Mutating a nanobody against a NIPSNAP family protein

The target is a NIPSNAP family protein from Actinomycetes.

Target sequence: MSSYELRIYDAVPGRMADLCSRFREHTLELFTEHGIESLGYWVDAQDANRLVYLLRHSDAEASWASFKDDERWLAVKAASEQSGPLTTGITSMFLTPTAFSSMQ

Starting nanobody, numbered sequentially along the chain: QVQLQESGGGLVQAGGSLRLSCAASGRTFSISDIGWFRQAPGKEREFVATVSLSRGTTVYADFVKGRFTLSRDNAKNMVYLQMNSLKPEDTAVYYCGADVGLGISKSAGSYDYWGQGTQVTVSS

Predicted starting complex, target first:
């Protein structure tokens, strides 16, 4: 059964470009390899340090568990954060489509 | 914007017990699991135990061998690590960490939030 996940990353001031580069160069491909489908990536129009994205999962718990322990991901995350974290906060919200949603 | 605070560490003789507490505050609704890791001098941070906040599933490192028990109080955003039958090799700084979304992880690198640590010293 498909589920949707809204994620919000609040970037450390000055680190948004690094955060976006990690997504573009590494994270998006790793998501795909772990069965995590990217539906879209946006920046909050009123907060340039807030990245918002939407994912679709067939099995979110299994996909996240495999992604979180992937050595390639762990190395990329560590390298990107060697001078400090990229985010001040991460929000995750799981969503079920309404009957009137074009996404089912 | 999740804050974690450990407490309950101290000095205990081999065979003794301690109960560690991890208090989570701030924007905690996104947290998938809260886990305990430990770090002895000169070593990397080592997984001890973690609990899924949504399902209550617990996972323990092999070396625990039933000596430690995780429990939680979701109403207070508290996780407890009851450590029994302590050995000198359990001496370390114990950290609680919080991970986001779903799925539990045994990898310290996956955890986004950390407390400052609490020292546990087990004398022989």
């Amino acid at each position: 059964m498909s589920s949707y996940e809204l994620r919000i990353y609040d970037a450390v001031p000055g680190r948004m470009a690094d955060l976006c580069s990690r997504f573009r160069e590494h994270t998006l491909e790793l998501f795909t390899e772990h069965g995590i489908e990217s539906l879209g990536y946006w920046v909050d129009a009123q907060d340039a340090n807030r990245l918002v994205y939407l994912l679709r999962h067939s099995d979110a718990e299994a996909s996240w568990a495999s992604f979180k322990d992937d050595e390639r991901w762990l190395a990329v995350k560590a390298a990107s954060e060697q001078s400090g974290p990229l985010t001040t906060g991460i929000t995750s919200m799981f969503l079920t489509p309404t009957a009137f949603s074009s996404m089912q | 914007q999740v804050q974690l605070q450990e407490s309950g560490g101290g000095l205990v003789q081999a065979g003794g017990s301690l109960r560690l507490s991890c208090a989570a505050s701030g924007r905690t609704f996104s947290i998938s699991d809260i886990g305990w890791f430990r770090q002895a001098p000169g070593k990397e941070r080592e997984f001890v135990a973690t609990v899924s906040l949504s399902r209550g599933t617990t996972v323990y490192a092999d070396f625990v061998k039933g000596r430690f028990t995780l429990s939680r109080d979701n109403a207070k955003n508290m996780v407890y690590l009851q450590m029994n039958s302590l050995k000198p090799e359990d001496t370390a700084v114990y950290y609680c960490g919080a991970d986001v979304g779903l799925g539990i992880s045994k990898s310290a690198g996956s955890y986004d939030y950390w407390g400052q640590g609490t020292q546990v010293t087990v004398s022989s």

All structures and binding effects here come from computation, not experiment.

Problem: What does p.Gly103Leu do in the binder's CDR3?

Solution: The variant comes out far behind the starting design in the prediction. Gly103 makes a backbone hydrogen bond to target Lys68, while the leucine variant finds no reliable binding position. The loop may need glycine's small size or flexibility.

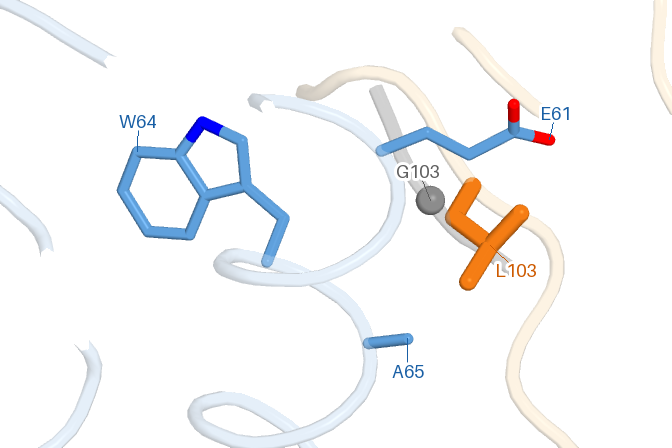
Binder p.Gly103Leu near target Glu61, Trp64 and Ala65, with old side chains gray, new ones orange and target residues blue. The close-ups each come from a single predicted structure, whose polar contacts are dashed; only those that persist from model to model count as bonds in the text.

Problem: How does p.Asp112Glu in CDR3 fare?

Solution: It comes out ahead in the prediction and becomes the current lead. Both acids form a salt bridge with target Lys77 and rest against target Ile90. Glutamate's extra methylene may improve the pairing's geometry, despite bringing its charge near target Glu81.

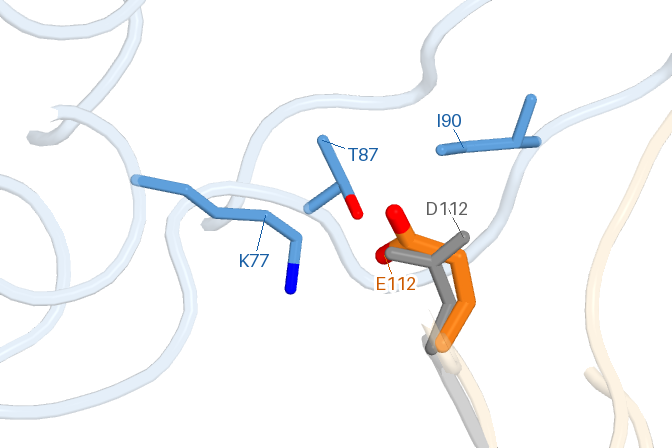
Binder p.Asp112Glu with target Lys77, Thr87 and Ile90.

Problem: What follows from p.Arg27Thr + p.Leu102His + p.Gly109Asp, spanning CDR1 and CDR3?

Solution: The prediction puts this variant behind the current lead. Binder position 27 loses its hydrogen bond to target Thr91, while His102 and Asp109 keep their predecessors' contacts. Binder Gly103 switches its bond from target Lys68 to Glu61, and binder Ser105 and Ser107 release target Asp69. These losses probably outweigh the new contacts, but no single mutation can be blamed.

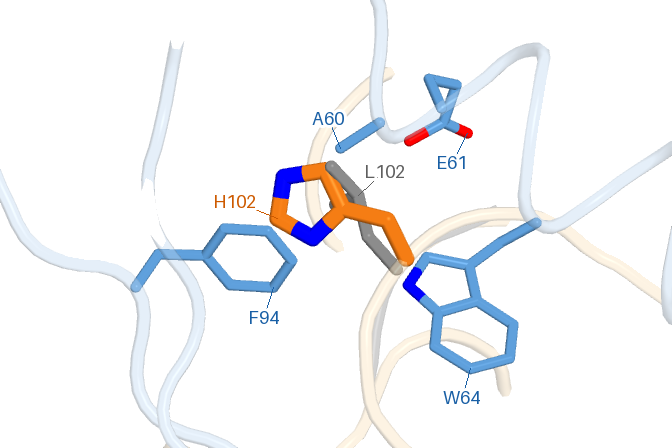
Binder p.Leu102His with target Ala60, Glu61, Trp64 and Phe94.

Problem: What is the effect of p.Ser52Leu in CDR2?

Solution: It comes out behind in the prediction. Serine has no stable partner, whereas leucine lies against target Glu61. The added contact does not explain the setback.

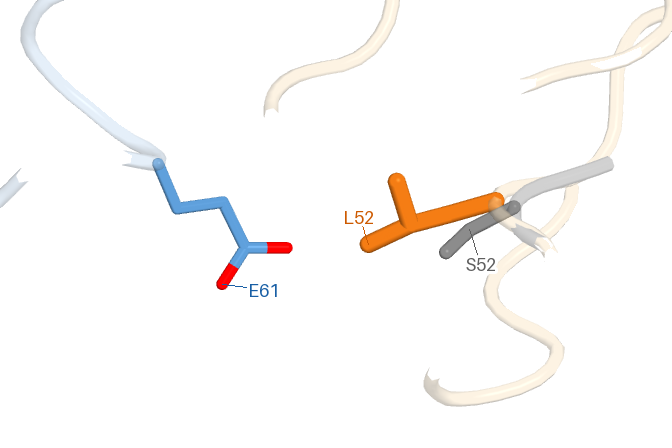
Binder p.Ser52Leu with target Glu61.

Problem: How does p.Ser30Asn + p.Ser105Asn, in CDR1 and CDR3, compare?

Solution: This pair falls far behind in the prediction, with no dependable docking. In the current lead, Ser30 sits against target Thr91 and Ser92, bonding to the latter's backbone. Binder Ser105 touches target Lys68 and hydrogen-bonds to Asp69. The larger amide could crowd either site.

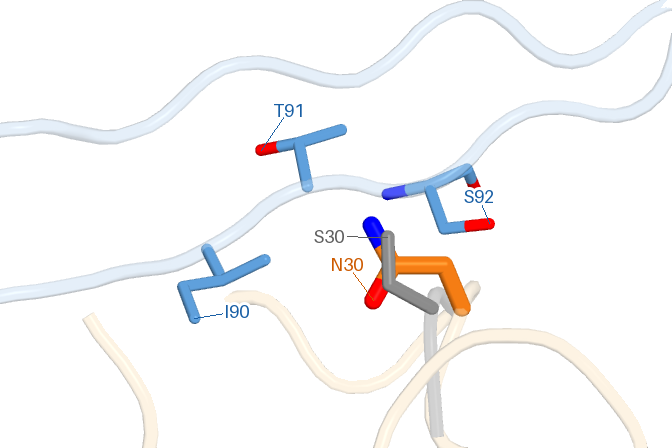
Binder p.Ser30Asn with target Ile90, Thr91 and Ser92.

Problem: What happens with p.Ser32Asp in CDR1?

Solution: The variant comes out level in the prediction, so the current lead stays. Serine's hydrogen bond to target Lys68 disappears, and aspartate forms no lasting contact despite its complementary charge. That bond appears dispensable.

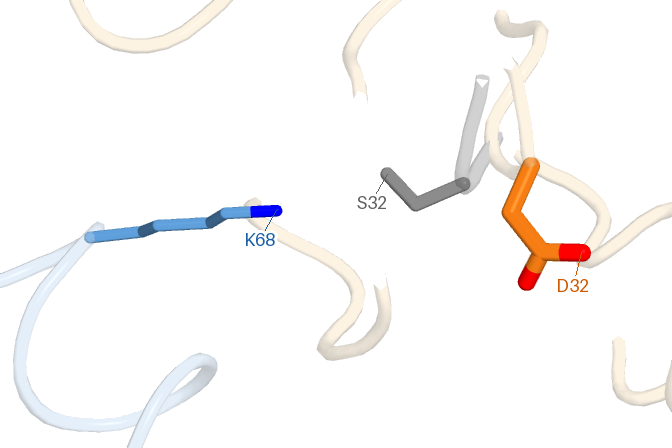
Binder p.Ser32Asp with target Lys68.

Problem: Where does p.Gly101Asp in CDR3 leave the design?

Solution: It ends up behind in the prediction. Glycine only grazes the target, while aspartate forms a salt bridge with target Arg7, touches Trp64 and bonds to Lys68 through the binder backbone. However, binder Ser32 and Val100 lose their bonds to target Lys68, and binder Arg55 stops resting against target Glu61. Accommodating the acid may cost more than it returns.

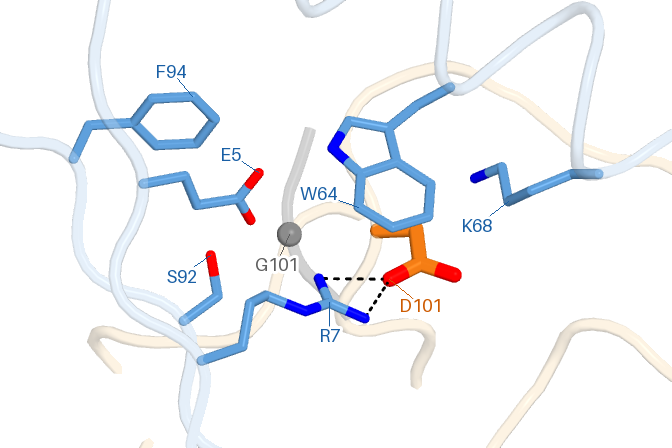
Binder p.Gly101Asp with target Glu5, Arg7, Trp64, Lys68, Ser92 and Phe94.

Problem: What does p.Ser30Thr do in CDR1?

Solution: The prediction has it about even, and it is not kept. Threonine loses serine's close fit against target Thr91 and Ser92 but preserves the hydrogen bond to the Ser92 backbone. The shared hydroxyl may be what matters.

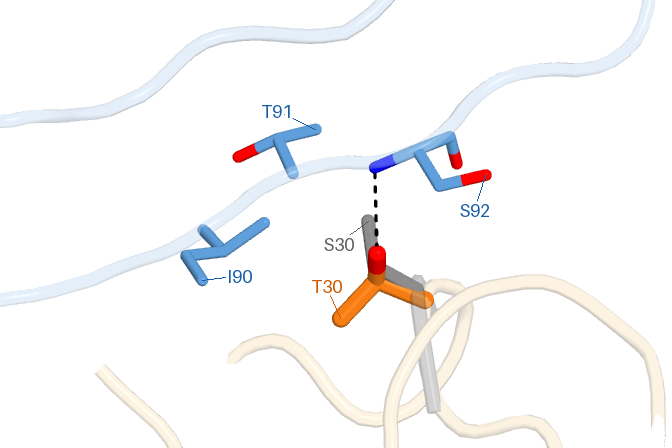
Binder p.Ser30Thr with target Ile90, Thr91 and Ser92.

Problem: How does p.Tyr111Trp + p.Tyr113Thr in CDR3 fare?

Solution: The pair comes out behind in the prediction. Either aromatic at binder position 111 merely brushes target Lys77. Binder Tyr113 lies on target Gly89 and hydrogen-bonds to the Ile90 backbone, and the shorter threonine does neither. Lost reach is a plausible cause, though two binder contacts with target Lys68 also go.

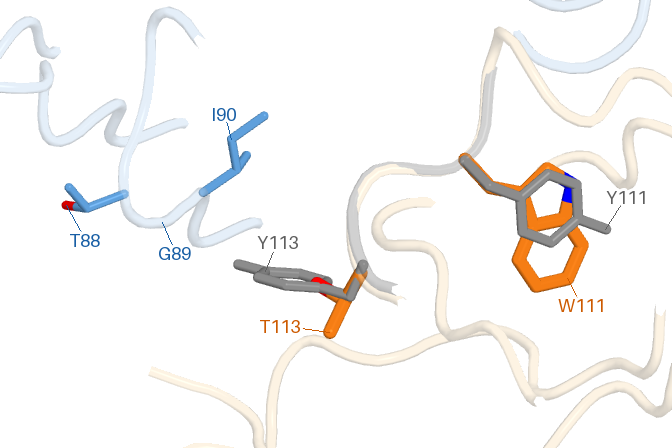
Binder p.Tyr111Trp + p.Tyr113Thr with target Thr88, Gly89 and Ile90.

Problem: What comes of p.Ser32Asp + p.Ser107Arg + p.Ala108Glu, across CDR1 and CDR3?

Solution: This variant moves ahead in the prediction, and all three mutations enter the current lead. Binder Ser107 hydrogen-bonds to target Asp69 and touches Leu74. Arginine retains the Leu74 contact, bonds to the Asp69 backbone and forms salt bridges with target Asp69 and Glu71. Binder Asp32 and Glu108 have no stable partners, and binder Ser105 loses its bond to target Asp69. Since Asp32 alone makes little difference, arginine meeting this acidic patch is the likeliest explanation, although it is never tested separately.

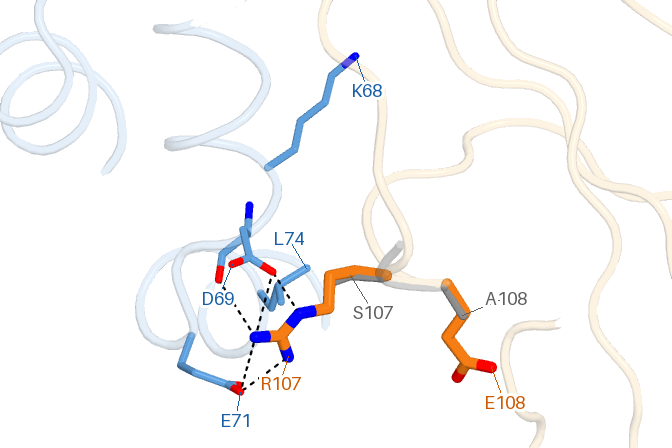
Binder p.Ser107Arg + p.Ala108Glu with target Lys68, Asp69, Glu71 and Leu74.

Problem: What is the result of p.Val100Tyr + p.Ser105Asp in CDR3?

Solution: The prediction places it far behind, without a credible bound arrangement. In the current lead, Val100 fits against target Ile90 and Ser92, its backbone bonding to target Lys68, which binder Ser105 also touches. Tyrosine may be too bulky, or aspartate may fit poorly near target Asp69.

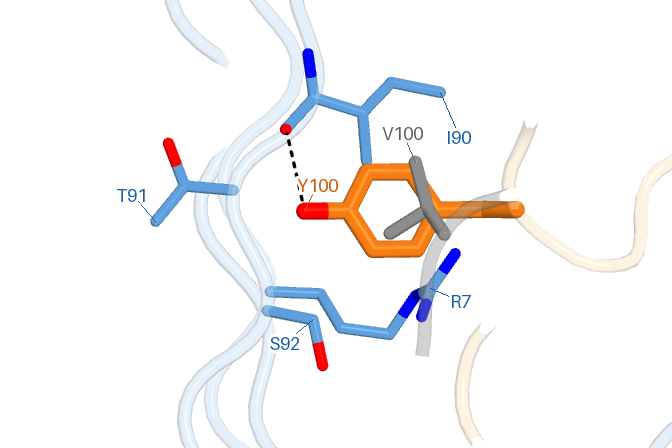
Binder p.Val100Tyr with target Arg7, Ile90, Thr91 and Ser92.

Problem: What does p.Lys106Arg do in CDR3?

Solution: It draws level in the prediction and is not carried forward. Neither side chain holds a target contact, so exchanging one positive residue for another presumably changes little.

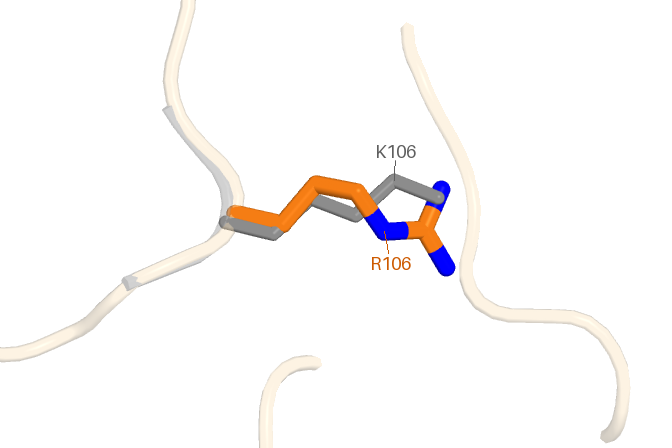
Binder p.Lys106Arg, with no target residue close enough to draw.

Problem: How does p.Asp33Asn + p.Ser52Leu, in CDR1 and CDR2, compare?

Solution: The pair comes out ahead in the prediction and joins the current lead. Binder position 33 gives up a faint contact with target Lys68. Binder Leu52 again lies against target Glu61, which now also hydrogen-bonds to binder Thr57. Some contacts go, including binder Leu102's backbone bond to target Lys68. Leucine alone trails an earlier lead, so its value seems to depend on context, perhaps on removing the charge at 33 beside the recently added Asp32.

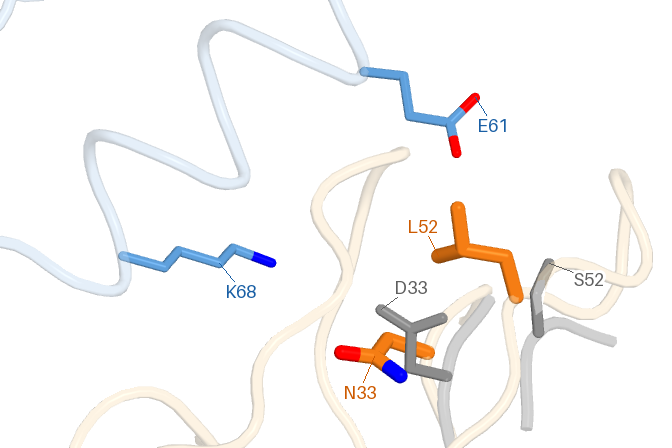
Binder p.Asp33Asn + p.Ser52Leu with target Glu61 and Lys68.

Problem: What follows from p.Ser30Thr + p.Gly103Asn + p.Arg107Glu, in CDR1 and CDR3?

Solution: The variant lands far behind in the prediction, and the binder shifts on the target. Binder Thr30 keeps its bond to target Ser92. Binder Asn103 presses against target Trp64 and Lys68, but glycine's backbone bond to Lys68 is gone, as is binder Val100's. Binder Glu107 loses the salt bridges and puts negative charge beside target Asp69. Crowding at 103 and repulsion at 107 could both contribute.

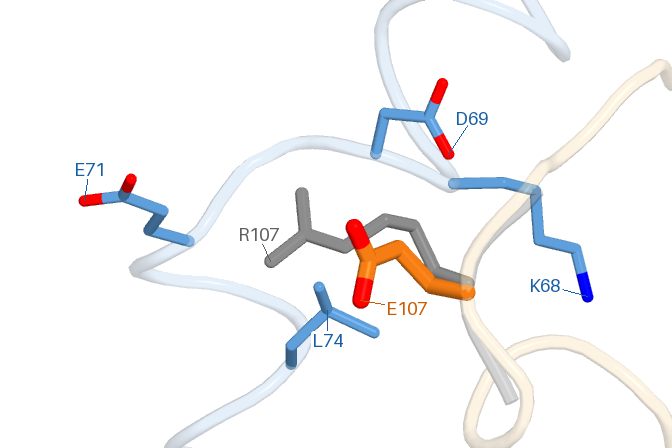
Binder p.Arg107Glu with target Lys68, Asp69, Glu71 and Leu74.

Problem: What happens with p.Ser105Lys + p.Tyr111Leu in CDR3?

Solution: It comes out far behind in the prediction, with no trustworthy placement. In the current lead, Ser105 nestles against target Lys68, while Tyr111 has no stable partner. A long, positive side chain at 105 might crowd or repel Lys68, though Tyr111 could also help shape the binder's loop.

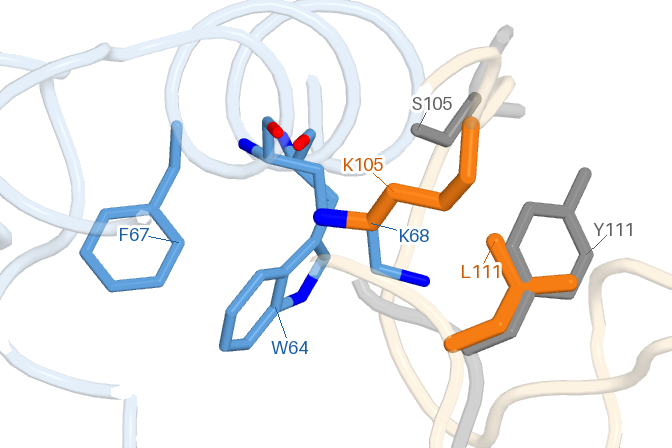
Binder p.Ser105Lys + p.Tyr111Leu, overlaid on the current lead's pose, with target Trp64, Phe67 and Lys68.

Problem: How does p.Ser30Val + p.Glu112Tyr, in CDR1 and CDR3, fare?

Solution: The prediction leaves it behind. Valine lacks the hydroxyl that bonds to the target's Ser92 backbone and only skims target Ile90 and Thr91. Tyrosine rests against target Lys77 and Ile90 but cannot replace the salt bridge. Binder Tyr113 also loses its bond to the target's Ile90 backbone. These polar losses probably explain the decline.

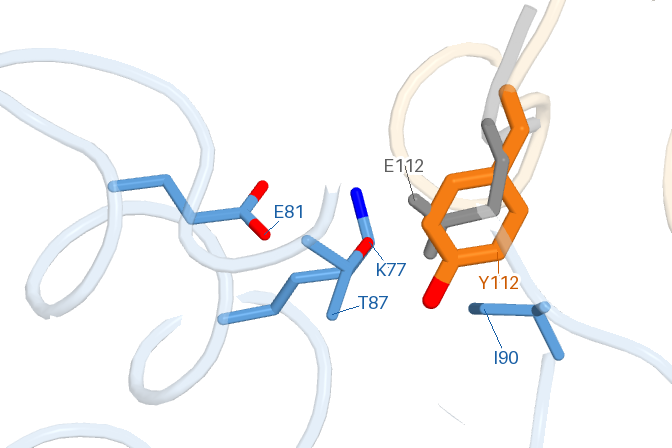
Binder p.Glu112Tyr with target Lys77, Glu81, Thr87 and Ile90.

The best design overall carries p.Ser32Asp + p.Asp33Asn + p.Ser52Leu + p.Ser107Arg + p.Ala108Glu + p.Asp112Glu. It comes out far ahead of the start in the prediction, with a confidently modelled interface.

Final sequence: QVQLQESGGGLVQAGGSLRLSCAASGRTFSIDNIGWFRQAPGKEREFVATVLLSRGTTVYADFVKGRFTLSRDNAKNMVYLQMNSLKPEDTAVYYCGADVGLGISKREGSYEYWGQGTQVTVSS

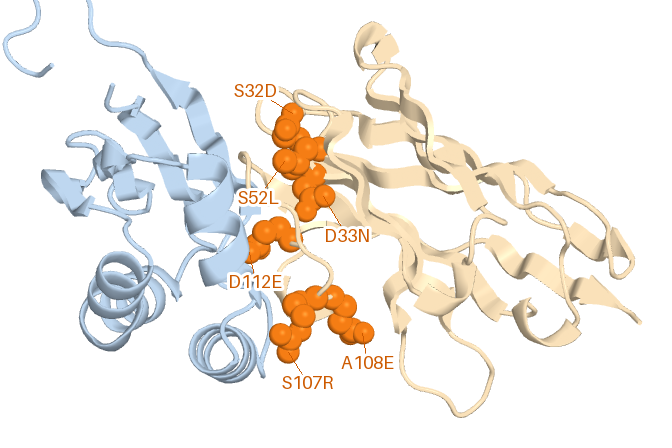
The final complex, with the target pale blue, the binder pale orange and side chains that differ from the start as orange spheres.

The predictions favor a binder whose CDR3 surrounds target Lys68, using Asp99 for a salt bridge, the Val100 and Gly103 backbones for hydrogen bonds, and small serines at 105 and 110. They favor complementary charges nearby: binder Arg107 for target Asp69 and Glu71, and binder Glu112 for target Lys77. Target Glu61 is met by binder Arg55, Thr57, Leu102 and Leu52, the last favored only alongside other mutations. The target strand from Ile90 to Ser92 suits a small hydroxyl side chain at binder position 30 and the long reach of binder Arg27 and Tyr113.

The predictions argue against replacing binder Gly103 or putting aspartate at 101. Less certainly, because those mutations come in combinations, they disfavor enlarging binder Val100 or Ser105, placing an acid at 107, or removing the acid at 112.